# A minibinder at the strand edge of a purine NTP pyrophosphatase

The starting design was a 93-residue minibinder modelled with its first strand paired against a strand of its target, a non-canonical purine NTP pyrophosphatase.

Target sequence: MTLYFITGNKNKFEEVKAIFKNVDQLNISLIEIQDIDPKNIIKAKLLEAKKHEKAEFIVEDTSLYLDCLNGLPGPLIKWFMETIGNEGIYNLVKKLGNDKAEAKTIIRYSKNNEISFFEGSIKGKIVQPIAKSNFGWDPIFQANGYSKSFAEMDREEKNAISMRRIALNKLKDFLDDNKKL

Starting binder: MDVDDFYDELSGMRGFKLNVVTFHFEQDDDDIDEDVLSALLKAALRELRKRDFSRVNRIRVRISDNELIVYLRDENGRLLEAPLRIPRREVLR

The two are predicted to dock like this:
């Protein structure tokens, strides 16, 4: 059975491909669900994909939660990025006087009649976007305990701590254990 | 309540630091009565709230129209207790 990663984001696919050698990208035209709960977003993506394929699916949401906005934007980070961008988010956090943030990834894995959930998260703060990056809000997220934003890190440094890698490693361990069962 | 809501409730419980939560449907998702599923999940949550999840590494939930079974396993895959079984007739009105 084919393993698909449901994404239109090539950077996300590259991260998954580095861990799962036999994964294919599935970029299906999907209705964009707007919700503050990421589980509803990834559920909608999965259900649409199942209409077209009988396969194993990985779908994820990676979201940014700001203390100064009481958890917003969360999964709505896409709209913040499309409107005010990294600089706008930084200016907002600076003006409100609370730079605390949390990055979270939730993964839903589906195979036949089974559904599994995996989470990864890391706390940090919003910093000035000095480094350039084509990977989302990496320029403004600095993990607690580190002096670099995600954009200032090389791939190996980021992957050692990122919320997406934490969740993906749990999925890999789960899949490796199922081969033994 | 659906399995996503149930997962959300589990992730907020004391000691929760699970490697995985898996839901296994004995039938296709769309074949089970939504009200029955909700009642089974709520009954399971009521029982699970009595527990300490500090040793729980994996949760597997088997779901059928007649019952819901919860398996709690440690990091080595061993059952921590007898599976929690919620039969449909315990949640019928």
């Amino acid at each position: 059975m084919t393993l698909y990663f449901i994404t239109g984001n090539k950077n996300k696919f590259e991260e998954v491909k580095a861990i799962f050698k036999n994964v294919d990208q599935l970029n299906i035209s999907l209705i964009e669900i707007q919700d503050i709960d990421p589980k509803n977003i990834i559920k909608a993506k999965l259900l649409e994909a199942k209409k077209h394929e009988k396969a194993e699916f990985i779908v994820e949401d990676t979201s940014l939660y700001l203390d100064c906005l009481n958890g917003l934007p969360g999964p709505l980070i896409k709209w913040f990025m499309e409107t005010i961008g990294n600089e706008g988010i930084y200016n907002l956090v600076k003006k409100l006087g609370n730079d605390k943030a949390e990055a979270k990834t939730i993964i839903r894995y589906s195979k036949n009649n089974e559904i599994s959930f995996f989470e990864g998260s890391i706390k940090g703060k919003i910093v000035q976007p000095i480094a350039k990056s084509n990977f989302g809000w990496d320029p403004i997220f600095q993990a607690n305990g580190y002096s670099k934003s995600f954009a200032e890190m090389d791939r190996e440094e980021k992957n050692a701590i990122s919320m997406r890698r934490i969740a993906l490693n749990k999925l890999k361990d789960f899949l490796d254990d199922n081969k033994k069962l | 309540m659906d399995v996503d809501d149930f997962y959300d409730e589990l992730s907020g419980m004391r000691g929760f630091k699970l490697n995985v939560v898996t839901f296994h449907f004995e039938q296709d998702d769309d074949d089970i009565d939504e009200d029955v599923l909700s009642a089974l999940l709520k009954a399971a949550l009521r029982e699970l709230r009595k527990r300490d999840f500090s040793r729980v590494n994996r949760i597997r939930v088997r779901i059928s129209d007649n019952e819901l079974i919860v398996y709690l396993r440690d990091e080595n895959g061993r059952l921590l207790e007898a599976p929690l079984r919620i039969p449909r007739r315990e949640v019928l009105r």

Backbone hydrogen bonds joined binder Val21, Phe23 and Phe25 to target Phe117, Ile115 and Asn113, respectively. The binder's first helix and preceding loop offered aspartates to target Lys39, Lys43 and Arg108, while its second strand paired Arg58 and Arg60 with target Asp177 and Glu114.

All structures and changes in binding were computed, not measured. Each round mutated the best binder so far, the incumbent, and was judged against it.

## The paired strand and its flanks

Round 1 put methionine in place of Thr22, a strand residue that lay against target Glu114 and hydrogen-bonded to Ser116. The predicted hold on the target was looser. Methionine reached target Phe174 but lost the hydrogen bond, suggesting that the hydroxyl was worth more than added nonpolar contact.

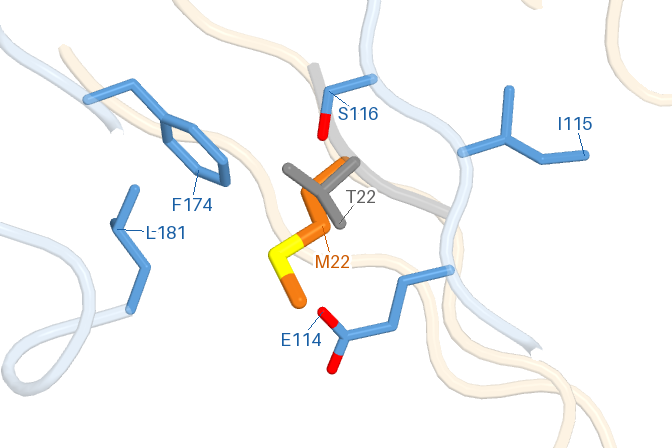
Methionine (orange) in place of Thr22 (gray), with target Glu114, Ile115, Ser116, Phe174 and Leu181 (blue). These views use one predicted model apiece and draw its polar contacts as dashes; the text counts only contacts that most of the models share.

Round 2 introduced glutamine in place of Tyr7 and valine in place of Asn19. The helix tyrosine rested on target Phe117 and hydrogen-bonded to Glu119; the loop asparagine grazed target Phe117, Phe118 and Lys170. The prediction was reduced binding. No reliable pose emerged, though losing the aromatic ring plausibly contributed.

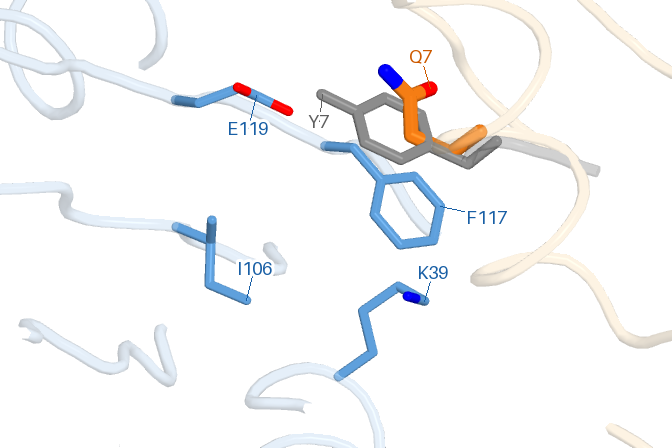
Glutamine in place of Tyr7, with target Lys39, Ile106, Phe117 and Glu119.

Round 3 tried tyrosine in place of Phe23, whose ring met target Phe117, and leucine in place of Glu26, a loop residue brushing target Asn113. The pair lost heavily in predicted binding. It could not be placed with confidence; the added hydroxyl may have suited its nonpolar surroundings poorly.

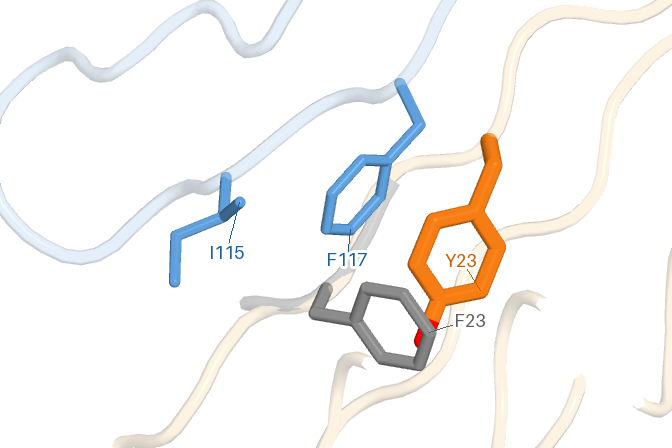
Tyrosine in place of Phe23, overlaid on the earlier pose, with target Ile115 and Phe117.

Round 4 put arginine in place of Phe25, which bonded to target Asn113 at the strand's end, and isoleucine in place of Gln27, which skimmed the same residue. The modelled hold loosened. The backbone bonds survived, while binder Asp4 shifted from target Lys39 to Lys43. These contacts did not clearly explain the loss.

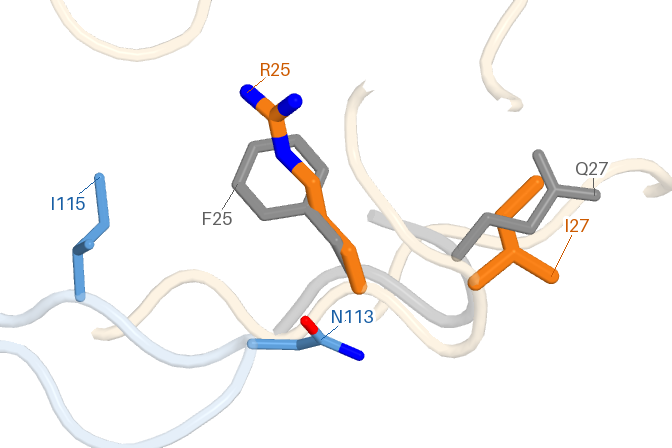
Arginine and isoleucine in place of Phe25 and Gln27, with target Asn113 and Ile115.

Round 5 introduced asparagine in place of Asp2, which formed a salt bridge with target Lys43, and arginine in place of Glu26, beside target Asn113. Binding was predicted to fall. Arg26 gained a hydrogen bond to Asn113, but binder Phe25 lost one, and binder Val20 and His24 lost packing. Neutral Asn2 could not keep the salt bridge, probably part of the cost.

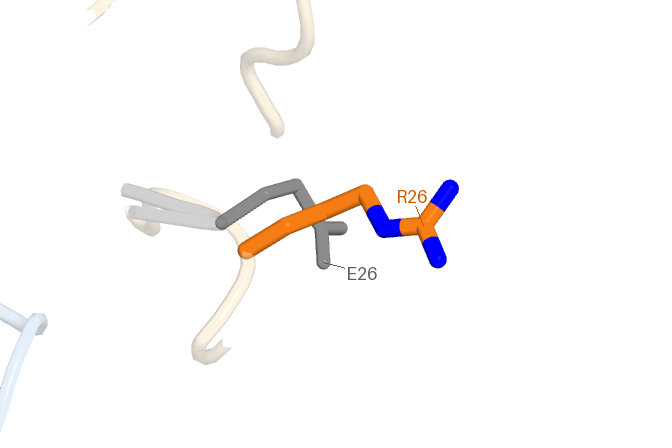
Arginine in place of Glu26, with no target residue near enough to draw.

Round 6 tried tryptophan in place of Val20, which nestled against target Phe118 and Phe174, and arginine in place of Phe23, which lay on target Phe117. This was a heavy loser for predicted binding. No dependable pose was found. Excess bulk at position 20 or charge at position 23 could each have disrupted nonpolar packing.

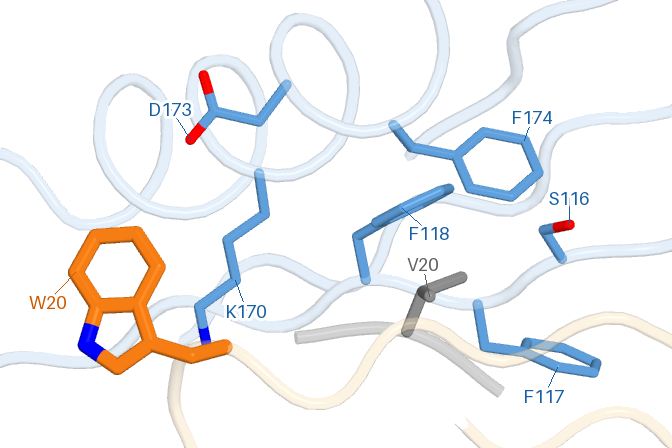
Tryptophan in place of Val20, overlaid on the earlier pose, with target residues including Phe118, Lys170 and Phe174.

Round 7 put proline in place of Leu18, a loop residue grazing target Lys170, and valine in place of Phe25, the backbone partner of target Asn113. The predicted hold tightened, and both mutations were carried forward. Pro18 still grazed Lys170, Val25 kept the backbone pairing, and binder Asp4 gained a salt bridge to target Lys43. Proline may have stiffened the loop, and valine favors strands, but their contributions were not separated.

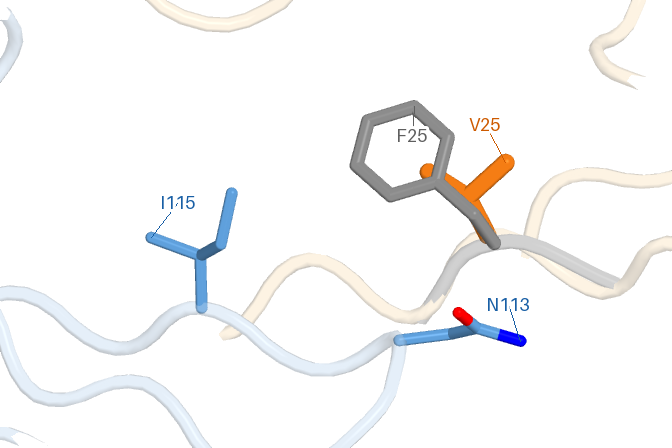
Valine in place of Phe25, with target Asn113 and Ile115.

Round 8 introduced serine in place of Asn19, now resting on target Lys170, and glutamate in place of Thr22, the partner of target Ser116. The prediction was greatly reduced binding. Ser19 made only glancing contacts, and Glu22 sat close to target Glu114. Binder Arg58 and Arg60 lost their salt bridges, consistent with like-charge repulsion unsettling this flank.

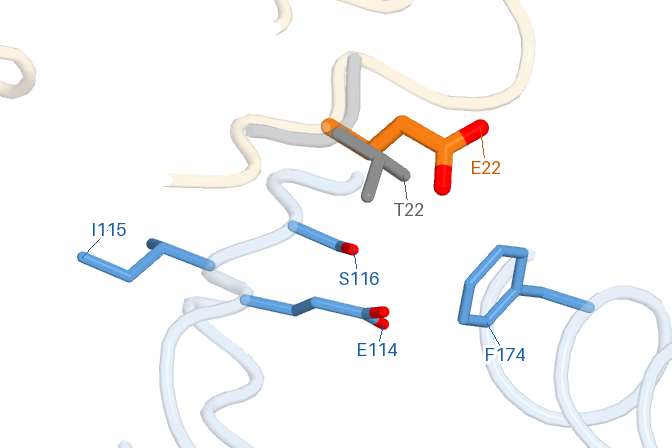
Glutamate in place of Thr22, with target Glu114, Ile115, Ser116 and Phe174.

## Helix and strand around target Phe117

Round 9 tried alanine in place of Tyr7 and leucine in place of Phe23. Both rings had touched target Phe117, and the tyrosine also met target Lys39 and Glu119. The variant lost by a wide margin in predicted binding. Its placement was uncertain, perhaps because too much packing around Phe117 had been removed.

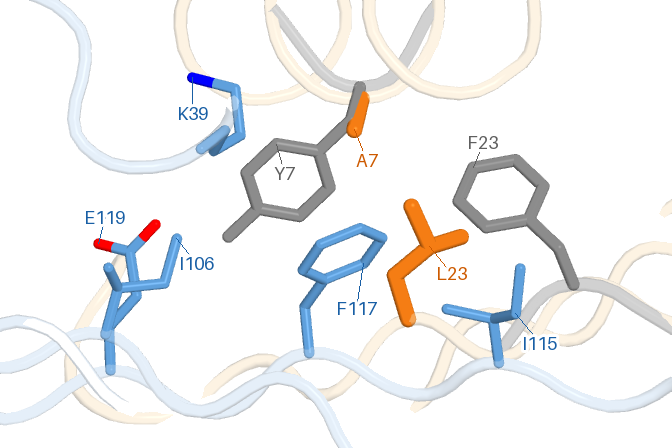
Alanine and leucine in place of Tyr7 and Phe23, overlaid on the earlier pose, with target Lys39, Ile106, Ile115, Phe117 and Glu119.

Round 10 put glutamate in place of Val21, the backbone partner of target Phe117, and lysine in place of Arg60, which bridged to target Glu114. The computed hold was far looser, with no trustworthy pose. Glutamate favors strands less than valine and may have disturbed the pairing; lysine kept the charge but not arginine's hydrogen-bonding geometry.

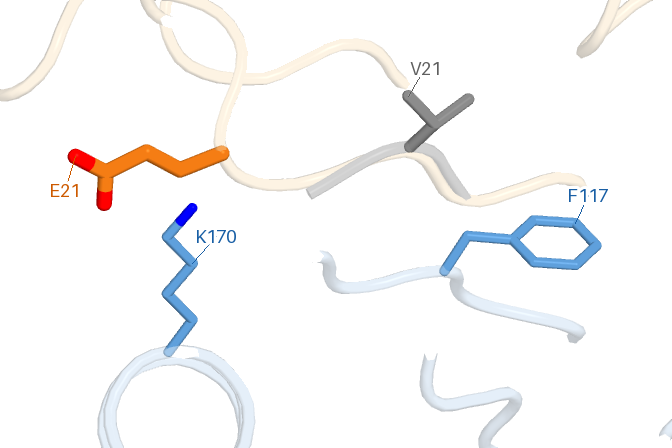
Glutamate in place of Val21, overlaid on the earlier pose, with target Phe117 and Lys170.

Round 11 introduced glutamate in place of Tyr7, which contacted target Lys39, Phe117 and Glu119, and glutamine in place of Asn19, which touched target Lys170. Predicted binding fell sharply, and the pose was unresolved. Every replacement of Tyr7 had removed the ring and fared worse, suggesting that it mattered, although another mutation was always present.

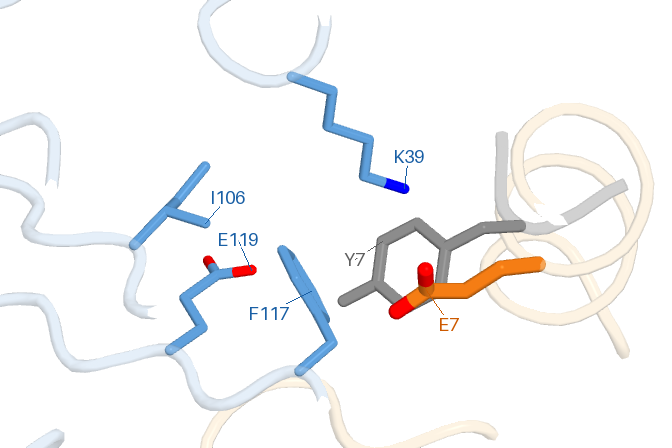
Glutamate in place of Tyr7, with target Lys39, Ile106, Phe117 and Glu119.

Round 12 tried serine in place of Val3, which began the first helix and had no lasting target contact. It was a winner for predicted binding and joined the incumbent. Ser3 only brushed target Ile115 and Phe117, but binder Asp4, Tyr7 and Phe23 gained packing against target Phe117, Ile106 and Ile115, respectively. Binder Asp8 also no longer lay near the like-charged target Asp37. A small residue suited to helix starts probably let the helix settle better.

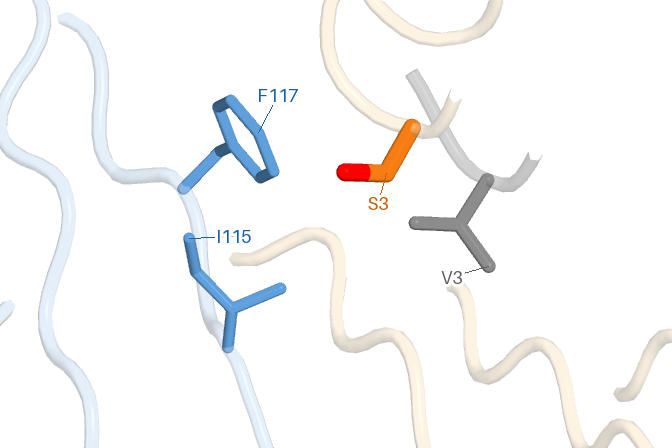
Serine in place of Val3, with target Ile115 and Phe117.

Round 13 put valine in place of Ser3, beside target Ile115 and Phe117, and glutamate in place of Arg14, a loop residue without a regular target partner. The predicted hold was much looser. Neither new residue engaged the target, and binder Asp4 and Tyr7 lost their recently gained packing. The reversal likely explained part of the loss; the share due to Glu14 was unclear.

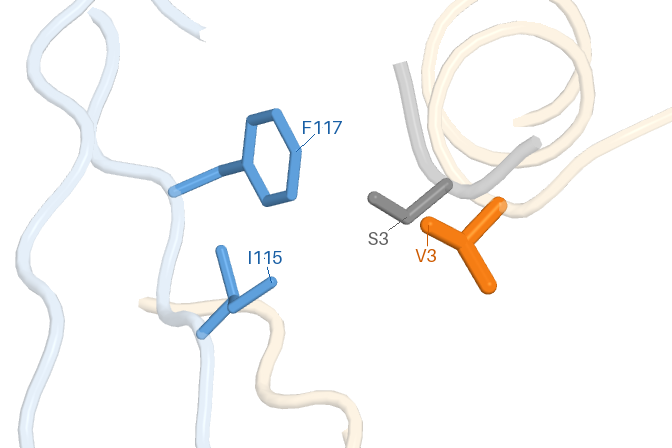
Valine in place of Ser3, with target Ile115 and Phe117.

Round 14 introduced tyrosine in place of both Ser3 and Phe23. The serine had skimmed target Ile115 and Phe117, while the phenylalanine pressed against them. Binding was predicted to drop steeply, and no convincing pose remained. Crowding at position 3 or a poorly accommodated hydroxyl at position 23 could have been responsible.

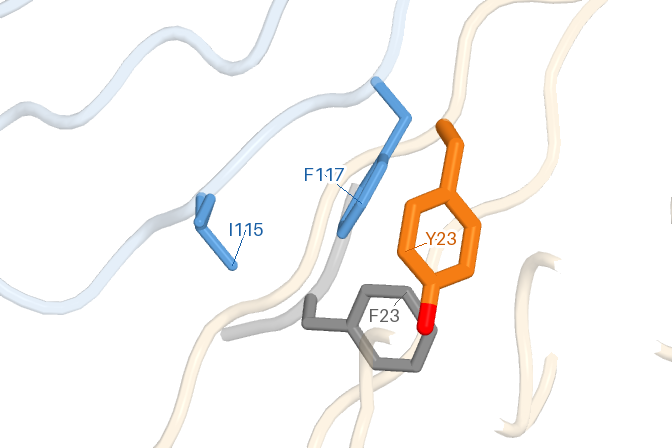
Tyrosine in place of Phe23, overlaid on the earlier pose, with target Ile115 and Phe117.

Round 15 tried leucine in place of Phe23 alone, removing the ring that met target Ile115 and Phe117. It lost heavily in predicted binding and gave no reliable pose. In this binder, which carried Val25, the smaller side chain apparently supplied too little packing.

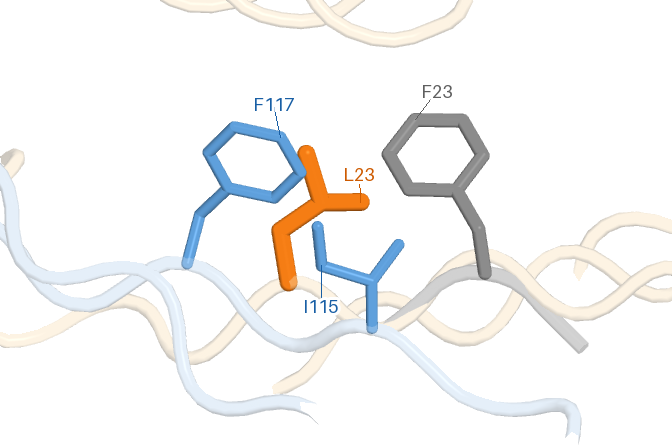
Leucine in place of Phe23, overlaid on the earlier pose, with target Ile115 and Phe117.

## The basic patch and the ends of the strand

Round 16 put lysine in place of Asp4, which bridged to target Arg108 and touched Lys43 and Phe117, and alanine in place of Val20, which contacted target Phe118 and Phe174. The modelled hold was far looser, and the placement uncertain. Lysine presumably faced repulsion from the basic patch, while alanine offered less nonpolar surface.

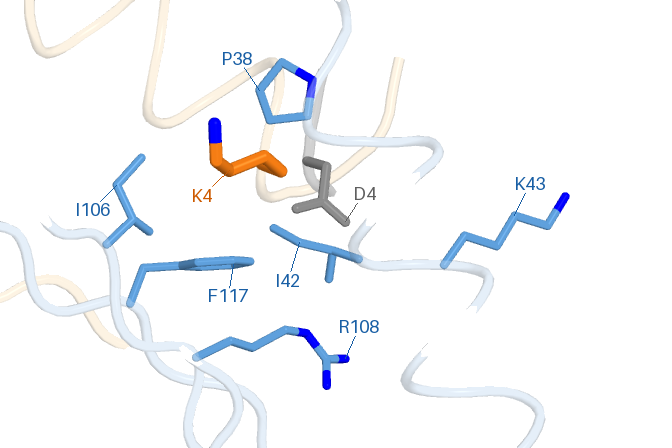
Lysine in place of Asp4, with target residues including Lys43, Arg108 and Phe117.

Round 17 introduced leucine in place of Phe23, which lay against target Ile115 and Phe117, and phenylalanine in place of Val25, paired with target Asn113. The prediction was enhanced binding, and both mutations entered the incumbent. The backbone pairing persisted, and Leu23 touched target Phe117. Only Phe25 distinguished this variant from that of round 15, so it made the leucine acceptable. It added no target contact, but its bulk may have compensated within the binder.

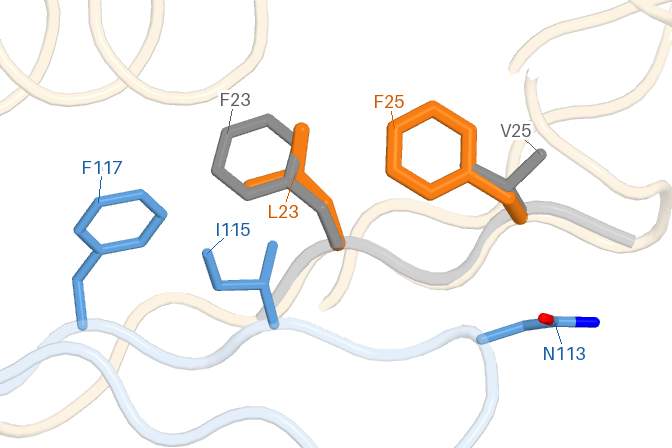
Leucine and phenylalanine in place of Phe23 and Val25, with target Asn113, Ile115 and Phe117.

Round 18 tried alanine in place of Val20 alone, shortening the side chain that met target Phe118 and Phe174. It lost by a wide margin in predicted binding. The pose shifted, Ala20 merely grazed target Lys170, and binder Val21 lost its backbone bond to target Phe117. Valine's packing had probably held this end of the strand in position.

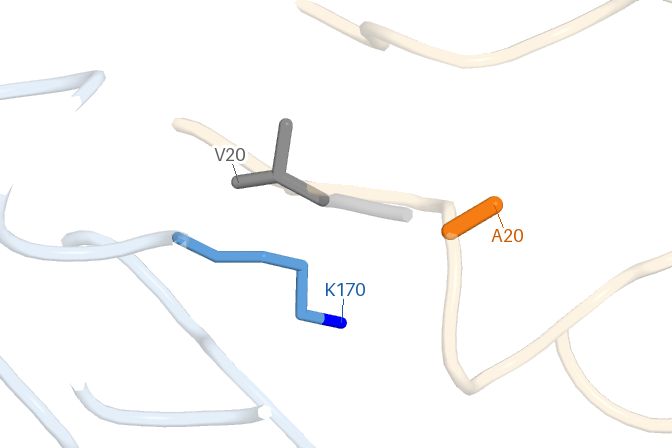
Alanine in place of Val20, with the old binder overlaid on the new pose and target Lys170 drawn.

## What the target asked of a binder

The best design came from round 17 and was predicted to bind far better than the start, with a confidently modelled interface. It carried serine in place of Val3, proline in place of Leu18 and leucine in place of Phe23; position 25 had returned to phenylalanine.

Final binder: MDSDDFYDELSGMRGFKPNVVTLHFEQDDDDIDEDVLSALLKAALRELRKRDFSRVNRIRVRISDNELIVYLRDENGRLLEAPLRIPRREVLR

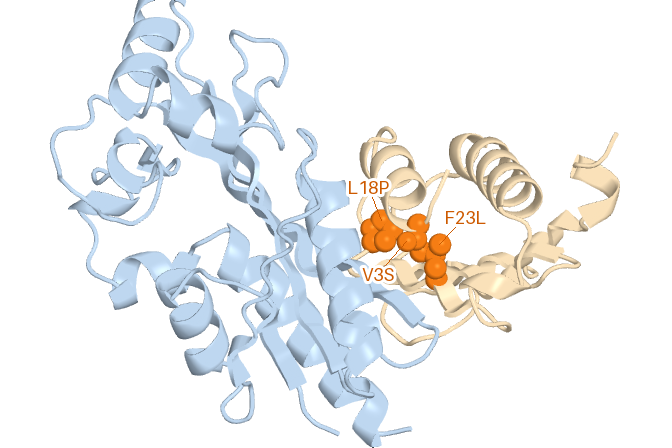
The final complex, with the target pale blue, the binder pale orange and side chains differing from the start as orange spheres.

The predictions favored a binder strand paired through positions 21, 23 and 25 with target Phe117, Ile115 and Asn113. Along it they preferred valine at position 20, against target Phe118 and Phe174, and threonine at 22, offering a hydroxyl to target Ser116. Binder positions 23 and 25 were best chosen together: both nonpolar, with phenylalanine in at least one.

In the binder's helix, the predictions favored a small serine at position 3 and tyrosine at 7, spanning target Ile106, Phe117 and Glu119. The best design also kept complementary charges, with its aspartates at 2, 4 and 8 facing the target's basic patch and its arginines at 58 and 60 facing target Asp177 and Glu114.

The clearest things to avoid in the binder were alanine at 20, methionine at 22 and leucine at 23 alongside valine at 25. On the less certain evidence of paired mutations, the predictions also disfavored glutamate at 21 or 22, lysine at 4, tyrosine or arginine at 23, large rings at 3 or 20, and loss of the ring at 7.